# A nanobody against a Halovenus tetratricopeptide repeat protein

The starting design was a 116-residue nanobody seated against a largely helical face of its target, a tetratricopeptide repeat-containing protein from Halovenus. All structures and effects on binding here came from a structure prediction model, so they are plausible guesses rather than measurements.

Target sequence, possibly a single domain: MSHDSPPDVTAVLGQLLSAGQQAAEDGDTETALSTVESAERVISNKVPNEHERKRLLHGCQRVRAHLGPDGTGDGAVAAEYLAAMERQVGEE

Starting design: QVQLQESGGGLVQPGGSLRLSCAASGDVFTITEMGWYRQSPGKQRELVATIDSAGYKFHVYSVKGRFTISRENAKNAWYLQMNSLKPEDTGVYYCHALLRGARQSWGQGTQVTVSS

Co-folded model of the target and the binder:
């Protein structure tokens, strides 16, 4: 069983996190929230390493907390979180 | 409302250390996450580290292993221990509180300068 995420999963997560960051920066917090939810599904279903999966899911939870339940929160801080997470996809 | 006050910034040589402090007052029990953010001249503000109410810590890759966020609940204070400082760590460091309901509060910032 692979300890690291497959390269295609890493690429998809990077793309989702980057897209979420852009939406949040643009003030489209509803799209940012939907994109984070998509990232959560990919992480849950495709990231085999338990430590990496928990870390990534926790990051997504923090992003959702910043965005608010219906995307009513501040997108700027959420975007900073998403940028940090995107840089860490596939890292230890 | 929550008020945040940073301290501990300064001028330090590369390789040196600083400890930033953030004191919170007001409705501090509404805080669900504390974080440190930084902004270098001419760059966008970026996340450095966070700690949530359960004590889970997140550090961005560029500071992992060098910076450590921590909390002292008895004093409603949060800290950023910064070791092995590099010139690229230079910037204004802001304490940030996420409150229930996705509300937030910012400190006024403390300058950190890493220069030969």
């Amino acid at each position: 069983m692979s300890h690291d995420s497959p390269p295609d999963v890493t690429a998809v997560l990077g793309q989702l996190l980057s897209a979420g960051q852009q939406a949040a920066e643009d003030g489209d917090t509803e799209t940012a929230l939907s994109t984070v939810e998509s990232a959560e599904r990919v992480i849950s279903n495709k990231v085999p390493n338990e430590h990496e999966r928990k870390r990534l899911l926790h990051g997504c939870q923090r992003v959702r907390a910043h965005l608010g339940p219906d995307g009513t929160g501040d997108g700027a801080v959420a975007a900073e979180y998403l940028a940090a997470m995107e840089r860490q996809v596939g890292e230890e | 409302q929550v008020q945040l006050q940073e301290s501990g910034g300064g001028l330090v040589q590369p390789g040196g250390s600083l400890r930033l402090s953030c004191a919170a007052s007001g409705d501090v029990f509404t805080i669900t996450e504390m974080g440190w953010y930084r902004q270098s001249p001419g760059k966008q503000r970026e996340l450095v580290a966070t700690i949530d109410s359960a004590g889970y810590k997140f550090h961005v890759y560029s500071v992992k292993g060098r910076f450590t966020i921590s909390r002292e609940n008895a004093k409603n204070a949060w800290y950023l221990q910064m070791n092995s400082l590099k010139p690229e760590d230079t910037g204004v460091y802001y304490c940030h509180a996420l409150l229930r309901g996705a509300r937030q509060s910012w400190g006024q910032g403390t300058q950190v300068t890493v220069s030969s």

Numbering is sequential along each chain, not by an antibody scheme, and residues are the binder's unless labelled as the target's.

In CDR1, E33 paired with target R62 and H66. CDR2 lay across target H58, Y81, A84 and Q88, while CDR3 reached target A65, H66 and D74. The framework also took part, with R45 and E46 forming salt bridges to target E80 and R87, respectively.

## The loops facing target R62, H66 and Y81

Step 1 combined T50V and L98F. T50 in CDR2 had leaned on target Y81 and hydrogen-bonded to it, while L98 in CDR3 had rested on target A65 and H66. Computed binding went down sharply, and the model could not place the binder reliably. Losing a hydroxyl or adding a bulky ring could each have been responsible.

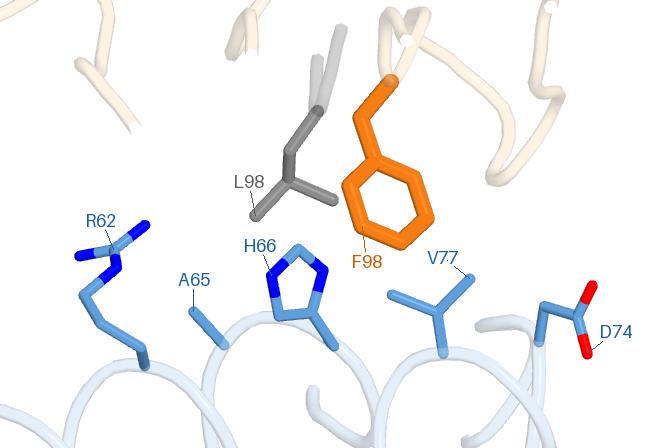
L98F near target R62, A65, H66, D74 and V77, with the old side chain gray, the new one orange and target residues blue. Dashes in these pictures mark polar contacts in a single prediction; some don't hold up in repeat predictions, and the text doesn't count them.

Step 2 paired L98F with A102M in CDR3. L98 had touched target A65 and H66, and A102 had grazed those residues and target G68 and G73. The variant was much less likely to bind, by the model. No dependable pose emerged, perhaps because this patch lacked room for larger side chains.

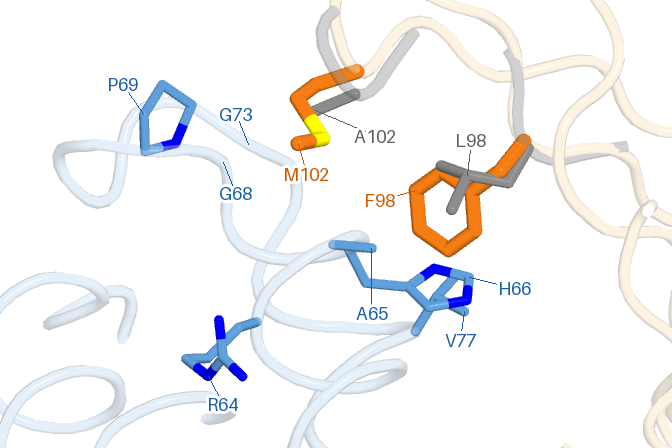
L98F and A102M, overlaid on the earlier pose, near target A65, H66, G68 and G73.

Step 3 made T32I in CDR1 and Y56H in CDR2. T32 had only brushed target R62, and Y56 had lain against target H58. The result was expected to be a weaker binder. It docked differently, with I32 on target E80 and Y81 and a backbone hydrogen bond between H56 and target R62. The new hydrophobic side chain may have encouraged a less favorable arrangement.

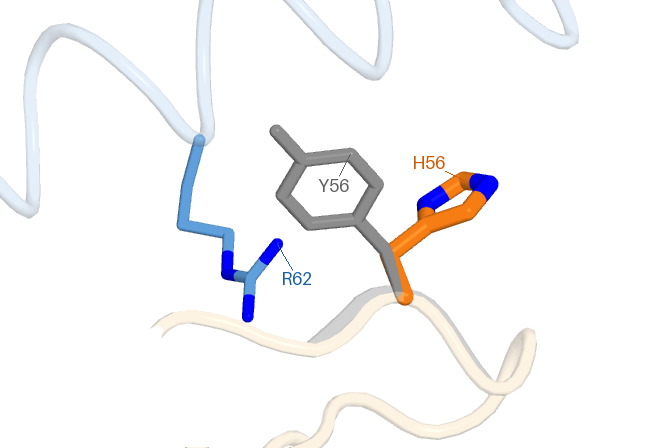
Y56H beside target R62, with the old binder overlaid on the new pose.

Step 4 introduced T50S and G101A. T50 had packed against and hydrogen-bonded to target Y81, whereas G101 in CDR3 had no consistent partner. The pair was predicted to stabilize the complex and became the running best. S50 kept the hydrogen bond, A101 remained unengaged, and E33 gained packing and a hydrogen bond with target Y81. Removing threonine's methyl group plausibly made room, although an effect of alanine on loop shape could not be excluded.

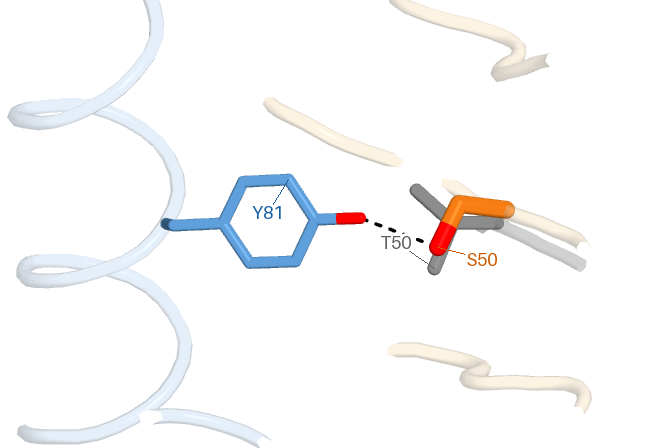
T50S beside target Y81.

Step 5 tried E33I and Y56T. E33 had formed a salt bridge with target R62 and hydrogen bonds with target H66 and Y81, and Y56 had contacted target H58. Computed binding fell. I33 merely rested on target R62 and H66. T56, through a backbone bond, and S50 both hydrogen-bonded to target R62, but H59 lost its bond to target Q88. Nonpolar contact probably could not replace the carboxylate's polar network.

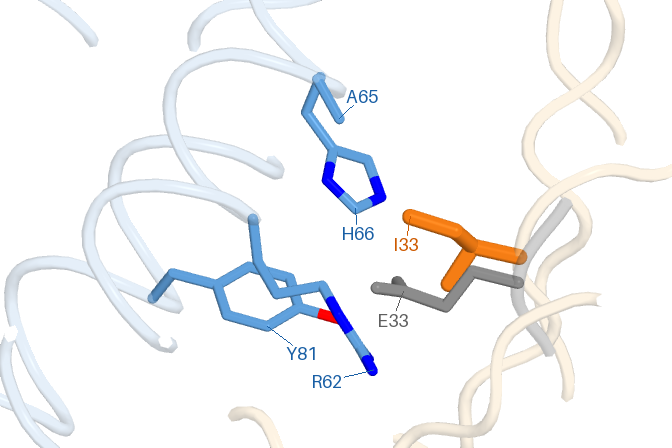
E33I among target R62, A65, H66 and Y81.

Step 6 joined E33L to H96L. E33 had linked target R62, H66 and Y81, and H96 in CDR3 had lightly touched target H66 and V77. These replacements were predicted to destabilize the complex greatly. With no trustworthy pose the cause was uncertain, though removing the carboxylate was again a likely contributor.

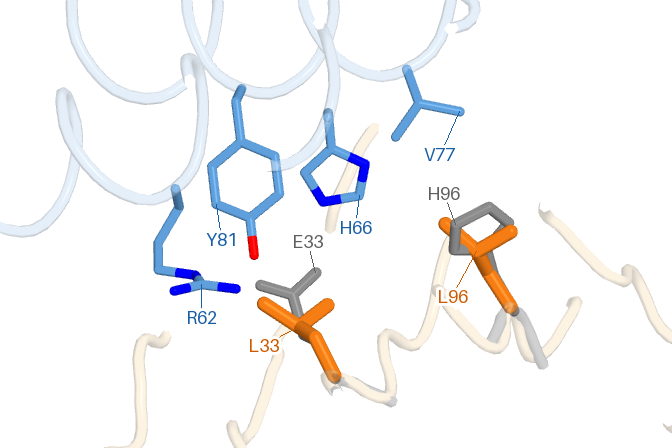
E33L and H96L, overlaid on the earlier pose, near target R62, H66, V77 and Y81.

## CDR2 and CDR3 across the helical face

Step 7 made S50I and H59Q in CDR2. S50 had hydrogen-bonded to target Y81, and H59 had a backbone hydrogen bond to target Q88. A far weaker binder was expected. Q59 preserved the backbone bond and Q104 gained contact with target V77, but I50 could only pack against target Y81. That pointed to the loss of the small hydroxyl side chain as the likelier cause.

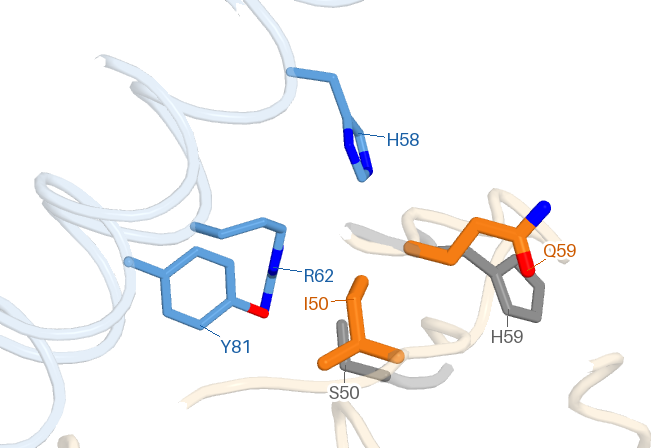
S50I and H59Q with target H58, R62 and Y81.

Step 8 brought H59E and Q104F. H59 had made the backbone bond to target Q88, and Q104 in CDR3 had hydrogen-bonded to target D74. Computed binding went up, and both replacements entered the running best. F104 lay against target D74, while E59 had no persistent contact. These contacts did not readily explain the gain.

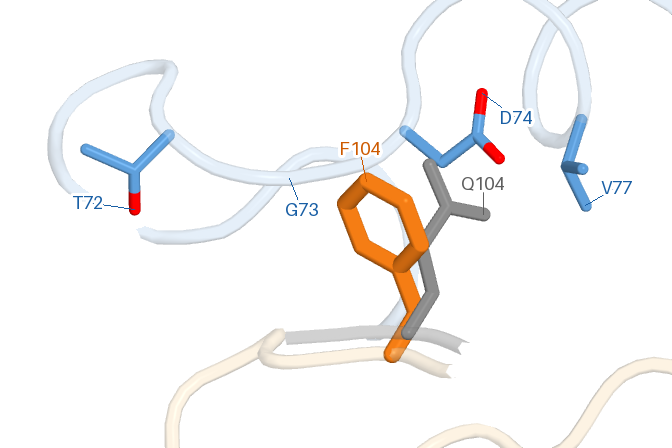
Q104F near target T72, G73, D74 and V77.

Step 9 tested D52E and L98V. D52 in CDR2 had hydrogen-bonded to target H58, and L98 had sat on target A65 and H66. By the model, binding became far less likely, and no convincing pose was found. Both replacements preserved chemical character, so altered reach or shape may have mattered.

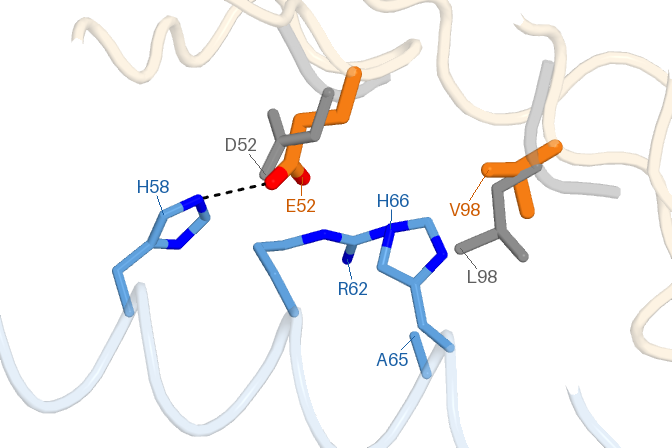
D52E and L98V with target H58, R62, A65 and H66.

Step 10 exchanged two aromatic rings for arginines, Y56R and F104R. The rings had rested on target H58 and D74, respectively. This variant was expected to be a stronger binder and became the running best. In a shifted pose, R56 still touched target H58, while R104 lay on target V77 and formed a salt bridge with target E80. Y37 gained a hydrogen bond to target E80 and E46 a salt bridge to target R87, although some packing on target H66 and V77 was lost. Added positive charge may have suited this acidic target, but neither arginine was tested alone.

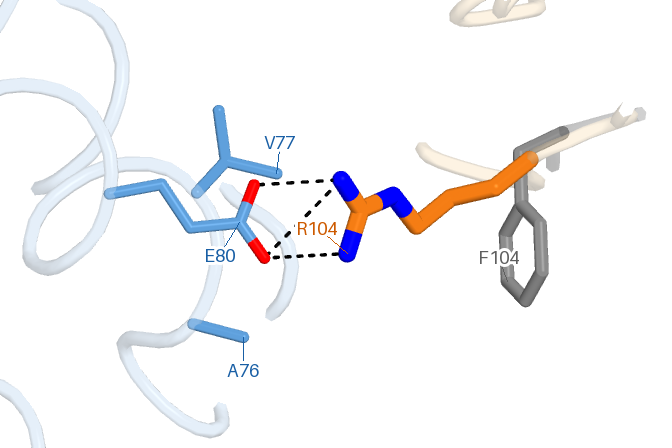
F104R near target A76, V77 and E80, with the old binder overlaid on the new pose.

## CDR2 between target H58 and Q88

Step 11 restored two starting residues through R56Y and E59H. R56 had contacted target H58, and E59 by now had a backbone bond to target Q88. Computed binding dropped steeply. Y56 and H59 kept those contacts, but the pose moved, breaking the hydrogen bonds from Y37 to target E80 and from L47 to target R87, even as R45 and D52 gained polar contacts. The charged pair may have helped set the binder's overall position.

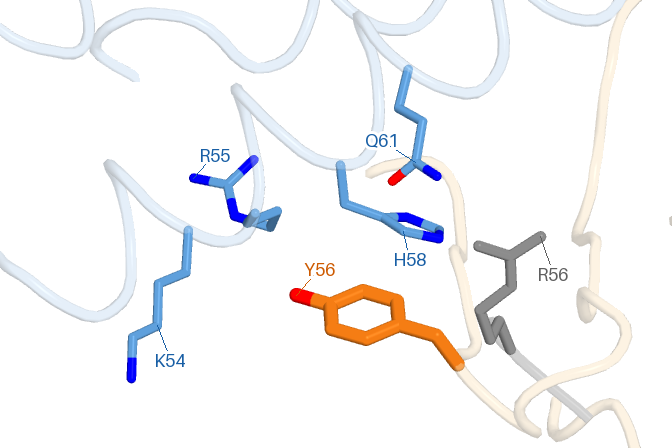
R56Y near target K54, R55, H58 and Q61.

Step 12 combined S50N and E59S. S50 had hydrogen-bonded to both target R62 and Y81, and E59 had held the backbone bond to target Q88. The prediction was a greatly destabilized complex, without a reliable pose. Asparagine, though polar, may have been too large for serine's site, and the lost charge at 59 could also have counted.

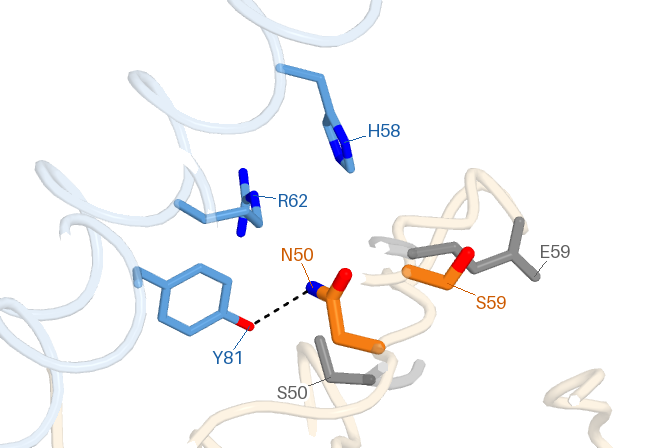
S50N and E59S with target H58, R62 and Y81.

Step 13 made E33D and F58W. E33 had tied together target R62, H66 and Y81, and F58 in CDR2 had nestled among target G59, Y81, A84, M85 and Q88. The design was expected to be a much weaker binder. D33 retained the salt bridge to target R62 but lost both hydrogen bonds. As the pose shifted, W58 left target Y81 and A84 and hydrogen-bonded to the backbone of target R55. The acid was probably too short, the ring too large, or both.

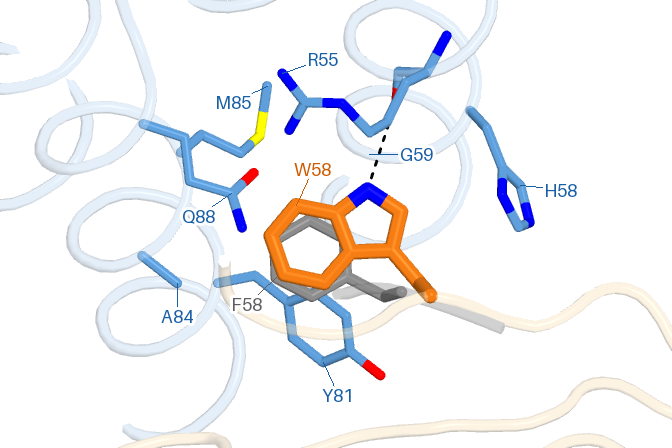
F58W among target R55, H58, G59, Y81, A84, M85 and Q88.

Step 14 applied S50T and E59H. S50 had bonded to target R62 and Y81, and E59 to target Q88 through a backbone contact. The model made this variant far less likely to bind and could not settle on a placement. Threonine's methyl group may have crowded the site, but E59H, shared with step 11, was also a candidate.

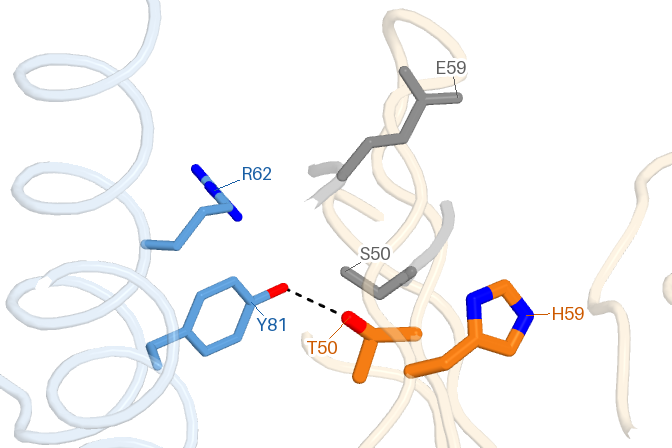
S50T and E59H with target R62 and Y81.

## Around target R62 and E80

Step 15 introduced D52Y and L98T. In the running best, D52 had only skimmed target R62, as L98 had target H66. Computed binding went down by a large margin. Y52 and T98 packed against those same partners, while L47 lost contact with target A84. So small a rearrangement explained little of so large a decline.

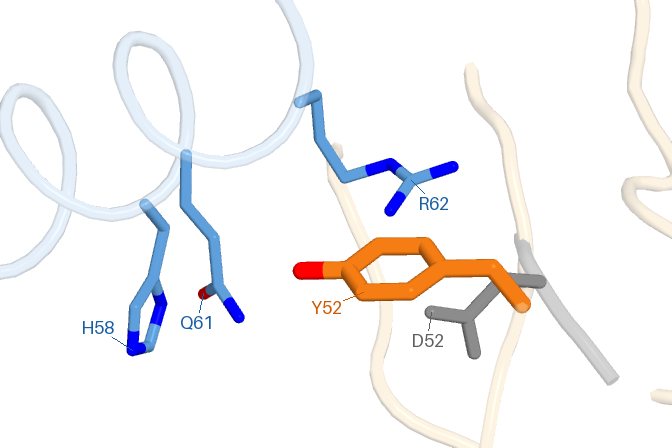
D52Y near target H58, Q61 and R62.

Step 16 paired E33D with S50T. Both old residues had bonded to target R62 and Y81, and E33 also to target H66. The replacements were predicted to destabilize the complex severely. D33 kept only the salt bridge to target R62, and T50 only the hydrogen bond to target Y81. The pose shifted, and K57 lost its backbone bond to target H58 and R104 its packing on target V77. The polar network apparently depended on exact side-chain geometry.

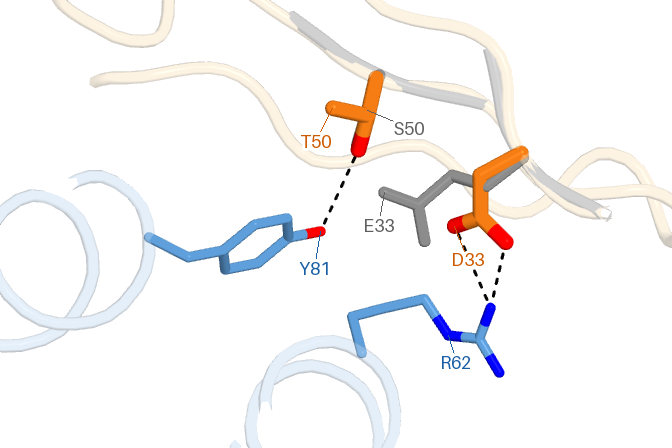
E33D and S50T beside target R62 and Y81, with the old binder overlaid on the new pose.

Step 17 tried D52M and F58R. D52 had made glancing contact with target R62, and F58 had filled the patch around target Y81, A84 and M85. Binding was much less likely, by the model, which gave no credible pose. Placing a charge in that largely nonpolar patch was a plausible cause, though inseparable from the loss of D52.

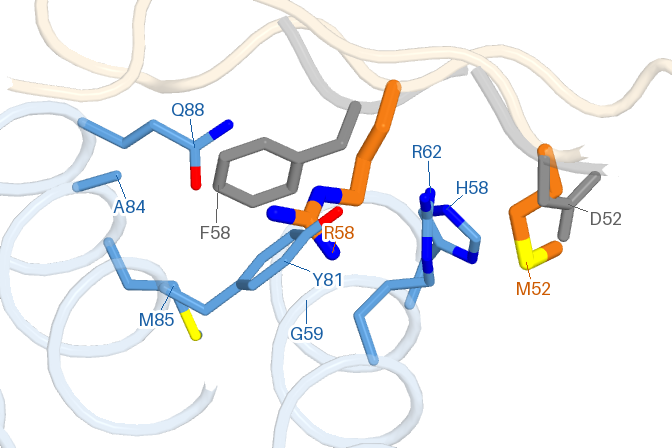
F58R and D52M, overlaid on the earlier pose, near target G59, R62, Y81, A84, M85 and Q88.

Step 18 made I51E and R104A. I51 in CDR2 had scarcely reached target R62, while R104 had touched target V77 and formed the salt bridge with target E80. Computed binding stayed about the same, and the running best was retained. Neither new residue held a steady contact. The pose shifted and some framework contacts were lost, but Y37 settled on target V77 and R45 on target E80, possibly compensating for the missing arginine.

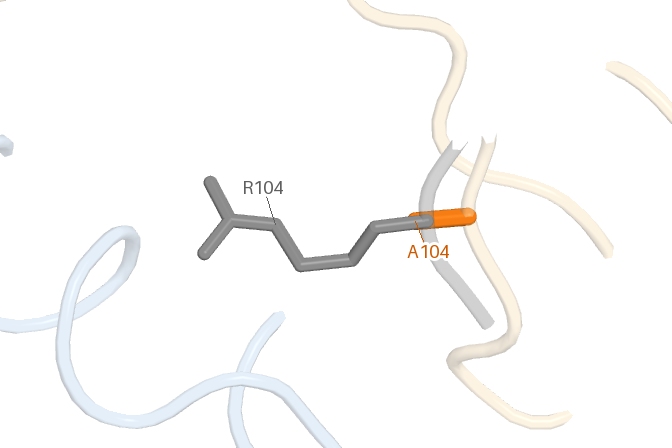
R104A, with the old binder overlaid on the new pose and no target residue close enough to draw.

## The whole interface

The best design was the one from step 10, carrying T50S, Y56R, H59E, G101A and Q104R relative to the start. It was expected to be a far stronger binder than the starting design, and its interface was predicted with confidence.

Final design: QVQLQESGGGLVQPGGSLRLSCAASGDVFTITEMGWYRQSPGKQRELVASIDSAGRKFEVYSVKGRFTISRENAKNAWYLQMNSLKPEDTGVYYCHALLRAARRSWGQGTQVTVSS

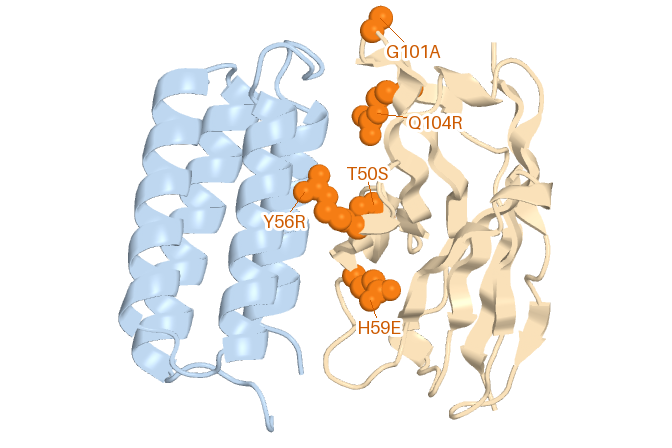
The final complex, with the target pale blue, the binder pale orange and side chains that differ from the start as orange spheres.

The predictions favored a polar center of glutamate at 33 and serine at 50, together engaging target R62, H66 and Y81. Beside it, they favored phenylalanine at 58 on the patch around target Y81, A84 and M85. Arginine at 56 and glutamate at 59 were preferred as a pair, and framework residues Y37, E46, L47 and V60 lined the target helix from E80 to Q88. Arginine at 104 complemented target E80 but appeared dispensable.

Because replacements always came in pairs, the cautions remained inferences. The predictions favored avoiding a shorter or nonpolar residue at 33, anything larger than serine at 50, and a bigger or charged residue at 58. They also favored keeping D52 and L98: despite their light final contacts, every variant that changed either was expected to be a much weaker binder.